# Changes to a nanobody against a Cupin 2 conserved barrel domain-containing protein

The target was a bacterial Cupin 2 conserved barrel domain-containing protein.

Target sequence: MVDEAADPKGNPIGTELVYEDDSVRVWRIELAPGETAGWHTHYLDYTTVVVEGDLVERPNADGTVDRIEVTPGAIMRWNQGTLRHALRNIGSKTFRNVIVEVKGRRTGAREAPAGA

Starting nanobody, numbered sequentially along the chain: QVQLQESGGGLVQAGGSLRLSCAKSGRTSRIRYMGWFRQAPGKEREFVAAIGWDRDLTNYADSVKGRFTILRDKGMNTAYLQMNSLEPEDTAVYYCAALPRLMIISSNEDFWGQGTQVTVSS

Predicted complex (target, then binder):
Amino acid sequence: MVDEAADPKGNPIGTELVYEDDSVRVWRIELAPGETAGWHTHYLDYTTVVVEGDLVERPNADGTVDRIEVTPGAIMRWNQGTLRHALRNIGSKTFRNVIVEVKGRRTGAREAPAGA
Amino acid sequence: QVQLQESGGGLVQAGGSLRLSCAKSGRTSRIRYMGWFRQAPGKEREFVAAIGWDRDLTNYADSVKGRFTILRDKGMNTAYLQMNSLEPEDTAVYYCAALPRLMIISSNEDFWGQGTQVTVSS
């Protein structure tokens, strides 16, 4: 698992790039039953919203594997640094989500308007 | 079947520029993205840049951001990679890709060019 070729920085983290501006970048993943999205790395904080699906499996870089029952409307936020994993649709429904990456850190970002 | 015709590689001095072209033809209706990957001797093939065919949205590897620009001309069925401020580390075979979806997906039918050499001398 972790001894596979390293993913270059900046690789796409979704099957479709949907939107981008100075603050956010939005992706979609869509996987038919049985499809696997290969290893990819998240360098930015992000939020996911499940649109459709039932069961996915997420191998992680540390050798662990998450088996996740997904529900439309479920939301997950990741803000703990770099994350590398693959994703497998092991369910019977098409898996669809939306991924919103947040550009830049928000630490101290709001203090300037308050002090001004 | 999708056919890709690449051109524009060559030898250039560090700091110089090159523009790669990749024309797609054949059954291109499923192609949603065009992009470039590169492979240096002894290294894994790595992502460089991609552009949405229907939407003009781009994604770049960090190592080329700010120096490379990917463009497409829908009328010519062609994607371009403008490479500025080239460094010796950019030396590689560059492969054009025509993709139905971004990411490496187990069932994707991705199409690849034969590659064009870019050599950046110091």

All structures and outcomes were computed predictions, and none was confirmed by experiment.

## Step 1: S to G at position 106

S106, in the binder's CDR3 loop, hydrogen-bonded to the backbone of target T36 through both its backbone and side chain. The variant was predicted to be strongly affinity-lowering and was dropped. No reliable pose emerged, perhaps because glycine removed the hydroxyl and loosened the loop.

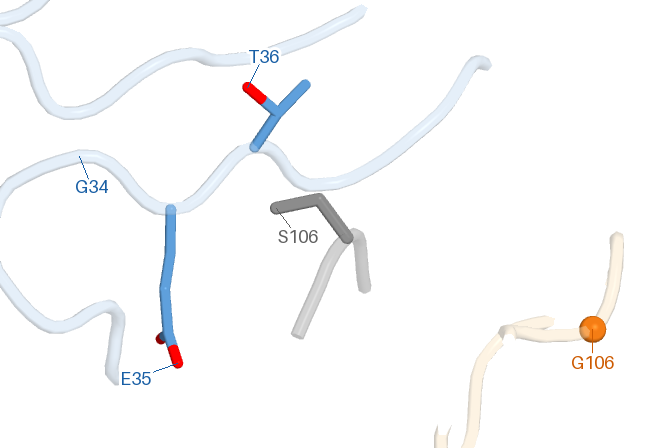
S to G at position 106, overlaid on the earlier pose, with the old residue gray, the new orange, and target G34, E35 and T36 blue. Here and below, any dashes link polar atoms that lie close in one sampled model; the text follows the consensus of the predictions, so the two can differ.

## Step 2: M to E at position 103

M103 in CDR3 lay against target P12 through T15, A37 and H40. With glutamate, predicted recognition was far poorer than in the running best. The binder could not be placed confidently, possibly reflecting the cost of burying a charge.

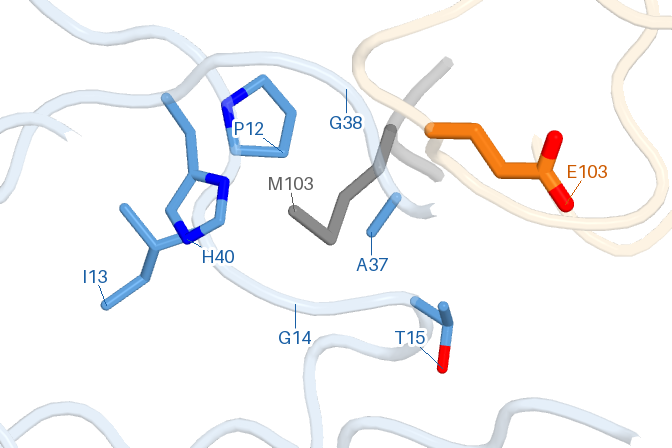
M to E at position 103, overlaid on the earlier pose near target P12, A37 and H40.

## Step 3: L to E at position 57

L57 in CDR2 rested on target L17, V18 and Y19. Modelled binding went up, and the variant became the running best. E57 still touched target L17 and hydrogen-bonded to its backbone, which may have outweighed repulsion from nearby target E16.

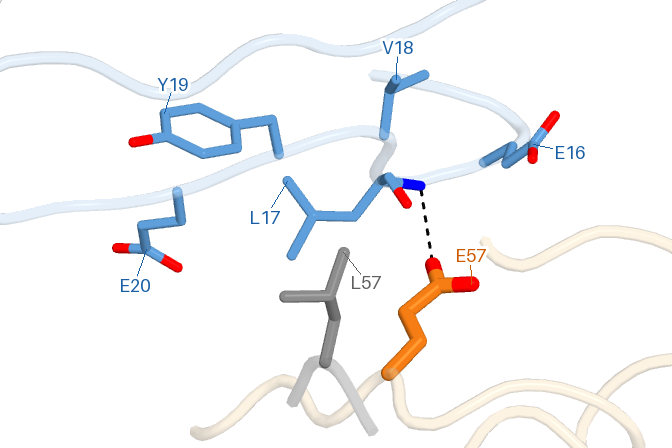
L to E at position 57, beside target E16 through E20.

## Step 4: R to G at position 55, R to P at position 101, S to Y at position 106

Binder R55 (CDR2) and R101 (CDR3) formed salt bridges with target E16 and E35, respectively, while S106 bonded to target T36. Predicted binding deteriorated sharply versus the running best, leaving no dependable pose. Losing both charge pairs was a plausible cause, though no change was isolated.

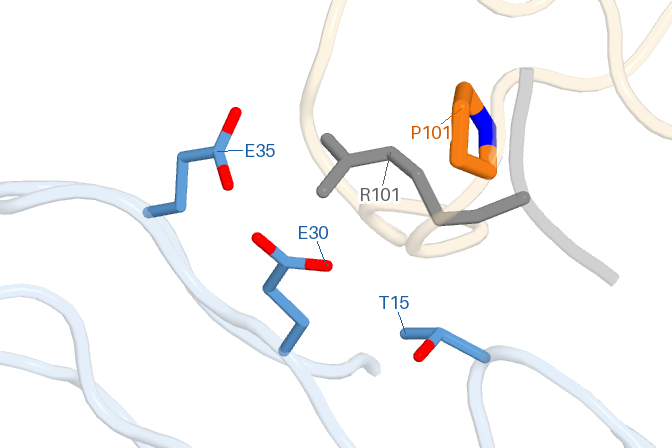
R to P at position 101, overlaid on the earlier pose near target T15, E30 and E35.

## Step 5: L to T at position 102

L102 in CDR3 touched target P12, T15, E16 and W27 and paired backbones with T15. With threonine, the binder was expected to bind much less strongly. Its placement was uncertain; a shorter, polar side chain probably covered this partly hydrophobic patch poorly.

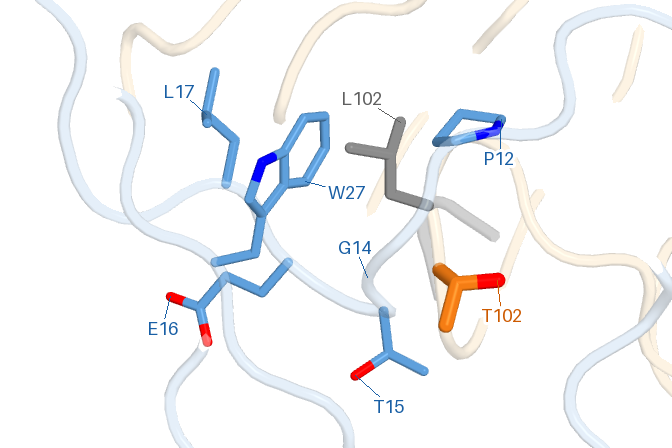
L to T at position 102, overlaid on the earlier pose near target P12, T15 and W27.

## Step 6: M to N at position 103

Binder M103 lay among target P12 through T15, A37 and H40, with a backbone bond to G14. The variant was predicted to be affinity-lowering and was set aside. N103 hydrogen-bonded to target N11, P12 and G38, but binder L102 lost target E16 and W27. The new bonds apparently did not repay the lost packing here.

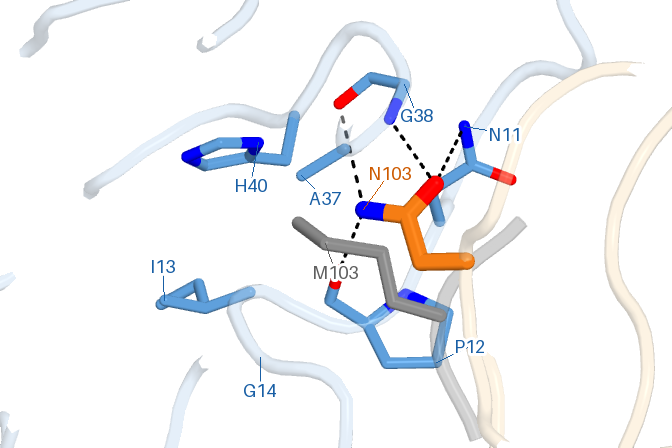
M to N at position 103, beside target N11, P12 and G38.

## Step 7: E to L at position 57, M to N at position 103, I to V at position 104

Binder E57 bonded to target L17, M103 occupied the same patch, and neighbouring I104 contacted target P8, N11 and G38. Predicted recognition improved over the running best, and all three changes were kept.

The pose shifted: L57 covered target L17 through E20, N103 bonded to the backbones of target P12 and G38, and V104 met target T15 and E35. Since asparagine alone had hurt, its effect seemed to depend on the accompanying changes.

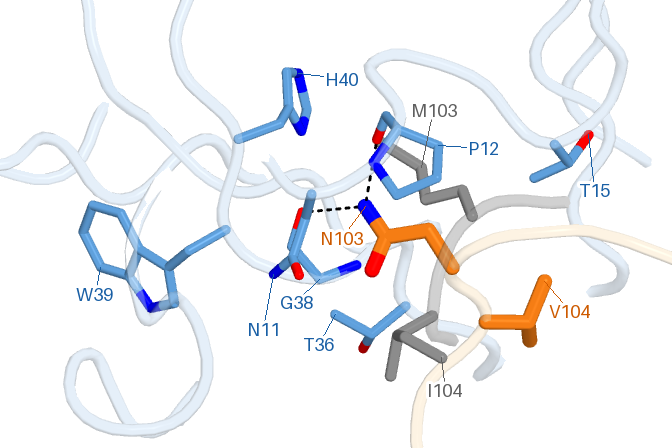
M to N at position 103 and I to V at position 104, beside target P12, T15 and G38.

## Step 8: N to Y at position 103

The amide of binder N103 hydrogen-bonded to the target backbone at P12 and G38. With tyrosine, computed binding fell far below the running best. No trustworthy pose was found; the bulky ring probably could not reproduce those bonds.

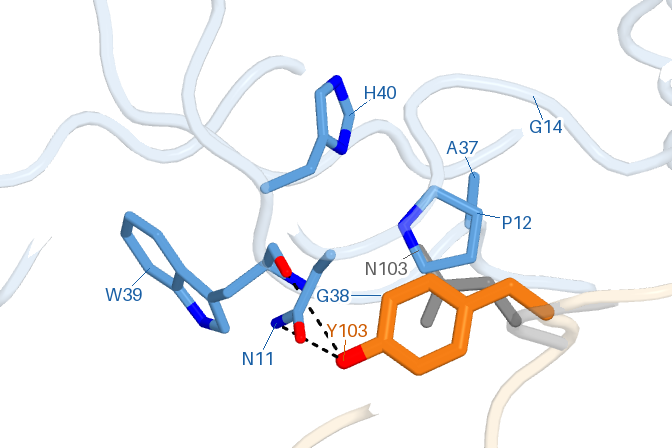
N to Y at position 103, beside target P12, G38 and H40.

## Step 9: R to W at position 101

Binder R101 touched target T15, bonded to the E30 backbone and formed a salt bridge with E35. Predicted binding deteriorated greatly versus the running best, and the pose was unresolved. Neutral tryptophan could not pair with the acidic E35, a likely reason.

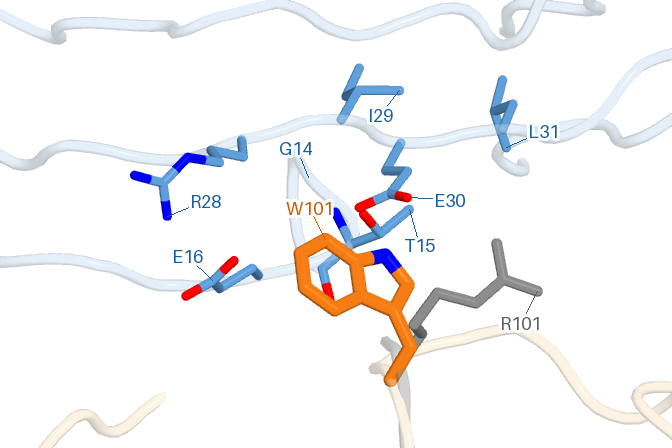
R to W at position 101, overlaid on the earlier pose near target T15, E30 and L31.

## Step 10: T to I at position 58

T58 in CDR2 only grazed target L17 and E20. With isoleucine, the binder was expected to bind far less strongly than the running best. I58 grazed the same residues, so the contacts did not explain the loss.

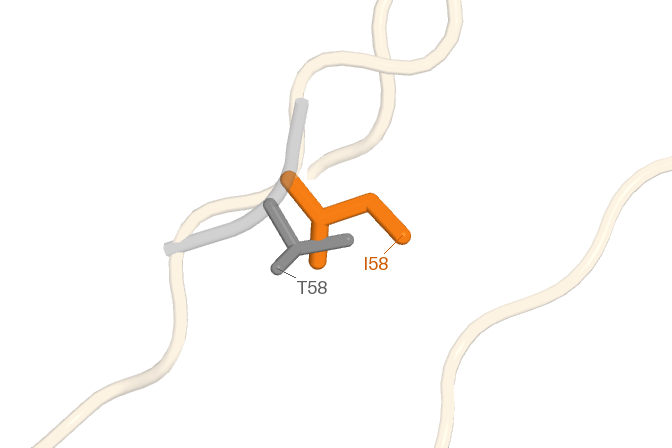
T to I at position 58, with no target residue close enough to draw.

## Step 11: R to K at position 55, N to D at position 59, R to Y at position 101

Binder R55 bonded to the backbone of target V18, N59 (CDR2) leaned on target W27, and R101 engaged target T15, E30 and E35. The variant was predicted to be strongly affinity-lowering and gave no reliable pose. Losing the E35 salt bridge may have contributed, but the changes were not separated.

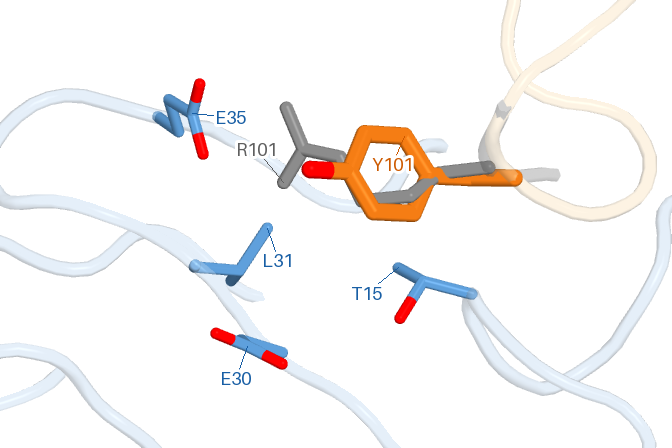
R to Y at position 101, overlaid on the earlier pose near target T15, E30 and E35.

## Step 12: N to Q at position 59

Binder N59 rested against target W27. With glutamine, predicted recognition improved, giving a new running best. Q59 kept W27, touched target P12, and hydrogen-bonded to target R25 and the G10 backbone. The backbone of binder T58 also bonded to R25. The extra methylene probably brought the amide within reach of its partners.

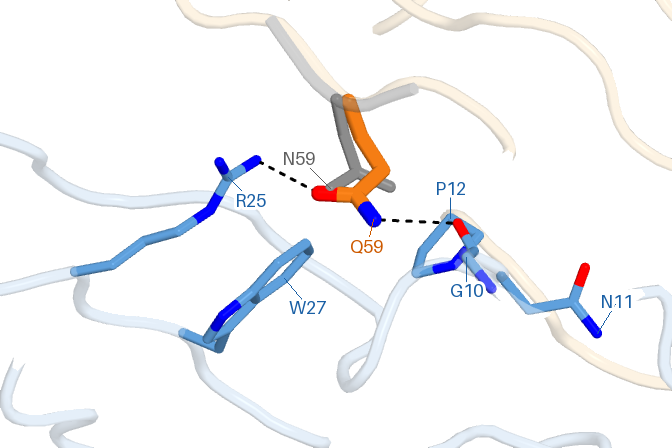
N to Q at position 59, beside target G10, P12, R25 and W27.

## Step 13: Y to I at position 33, L to W at position 57, I to Y at position 105

Binder Y33 (CDR1) contacted target E16 and L17, L57 covered target L17 through Y19, and I105 (CDR3) met target T36 and G38. Modelled binding dropped steeply against the running best, with no dependable placement. Crowding by the new rings or loss of Y33's hydrogen bond could have been responsible.

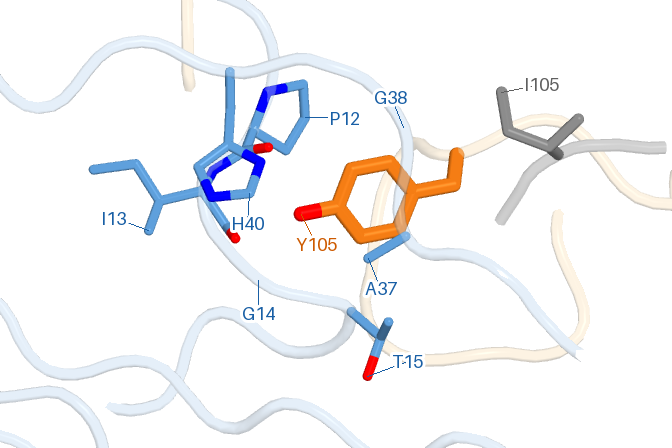
I to Y at position 105, overlaid on the earlier pose near target T15, A37 and G38.

## Step 14: T to R at position 58, N to L at position 103, I to T at position 105

Binder T58 bonded to target R25, N103 to target P12 and G38, and I105 to target T36. Predicted binding deteriorated versus the running best. L103 packed broadly and T105 kept the T36 backbone bond, but the bond from position 58 and those of N103's amide disappeared. Binder Q59 also lost target G10 and P12. Together, these losses may have outweighed the added packing.

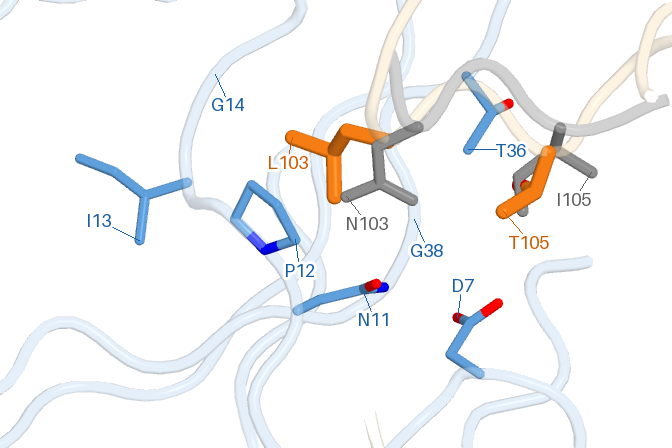
N to L at position 103 and I to T at position 105, beside target N11, T36 and G38.

## Step 15: L to Y at position 102

Binder L102 touched target P12 and T15 and paired backbones with T15. With tyrosine, the binder was expected to bind much less strongly. Y102 kept those contacts and added target E16 and W27, but binder T58, Q59 and D62 lost contacts with target R25, P12 and Y43, respectively. The larger ring may have disturbed the neighbouring interface.

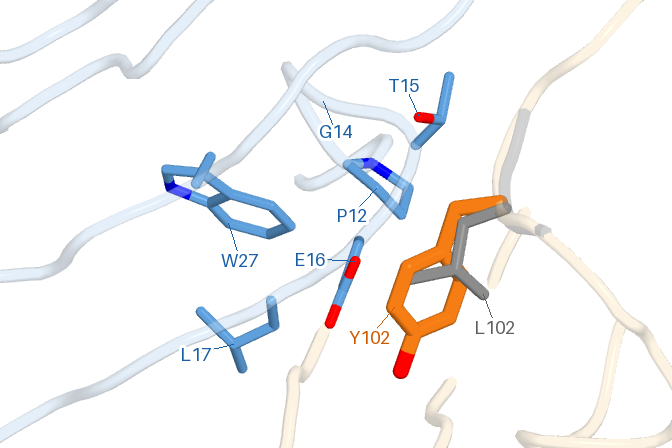
L to Y at position 102, beside target P12, T15, E16 and W27.

## Step 16: R to I at position 55, R to Q at position 101, L to T at position 102

Binder R55 skimmed target V18 and Y19, R101 engaged target T15, E30 and E35, and L102 met target P12 and T15. The variant was predicted to be strongly affinity-lowering, and its pose was uncertain. This echoed earlier losses at positions 101 and 102 without isolating either.

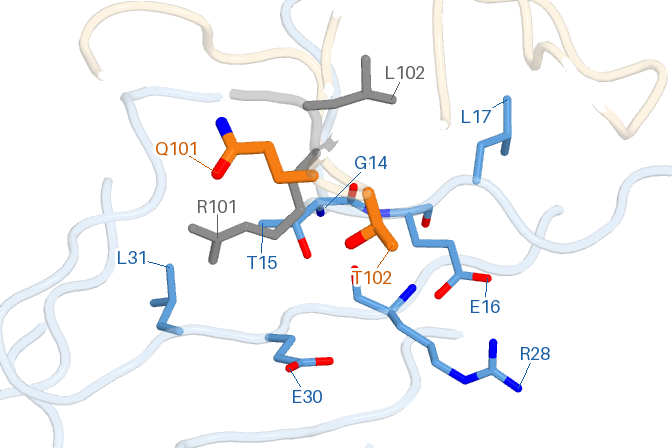
R to Q at position 101 and L to T at position 102, overlaid on the earlier pose near target T15 and E30.

## The overall best and what the predictions favored

The step 12 design was best overall, with predicted binding far better than the start. It carried N to Q at position 59, M to N at position 103 and I to V at position 104.

Final sequence: QVQLQESGGGLVQAGGSLRLSCAKSGRTSRIRYMGWFRQAPGKEREFVAAIGWDRDLTQYADSVKGRFTILRDKGMNTAYLQMNSLEPEDTAVYYCAALPRLNVISSNEDFWGQGTQVTVSS

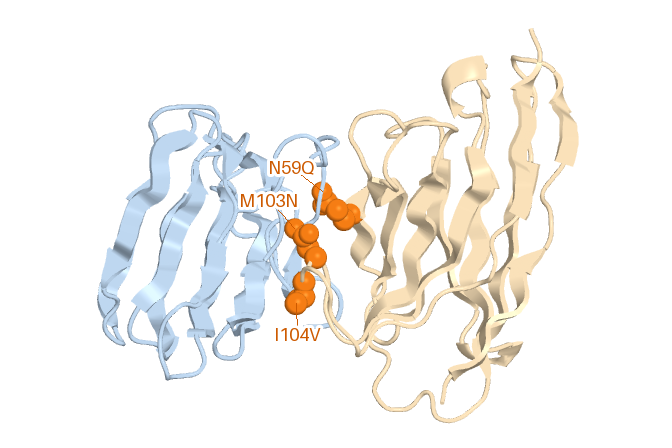
The final complex, with the target pale blue, the binder pale orange and side chains differing from the start as orange spheres.

The predictions favored a CDR3 that hydrogen-bonded to the target's backbone, with arginine at position 101 facing target E35 and leucine at 102 against target P12 and T15. A small amide at 103 was favored only alongside binder V104 and L57, with aliphatic I105 beside target T36.

In CDR2, they favored the longer amide at position 59, reaching target G10 and R25. Position 57 accommodated glutamate or leucine, depending on context. Binder Y33, F47 and D62 supplied further contacts but were never varied alone.

The predictions argued against removing R101's charge, placing threonine or tyrosine at 102, or placing glutamate or tyrosine at 103. They also disfavored glycine at 106 and isoleucine at 58, even though position 58 made little contact.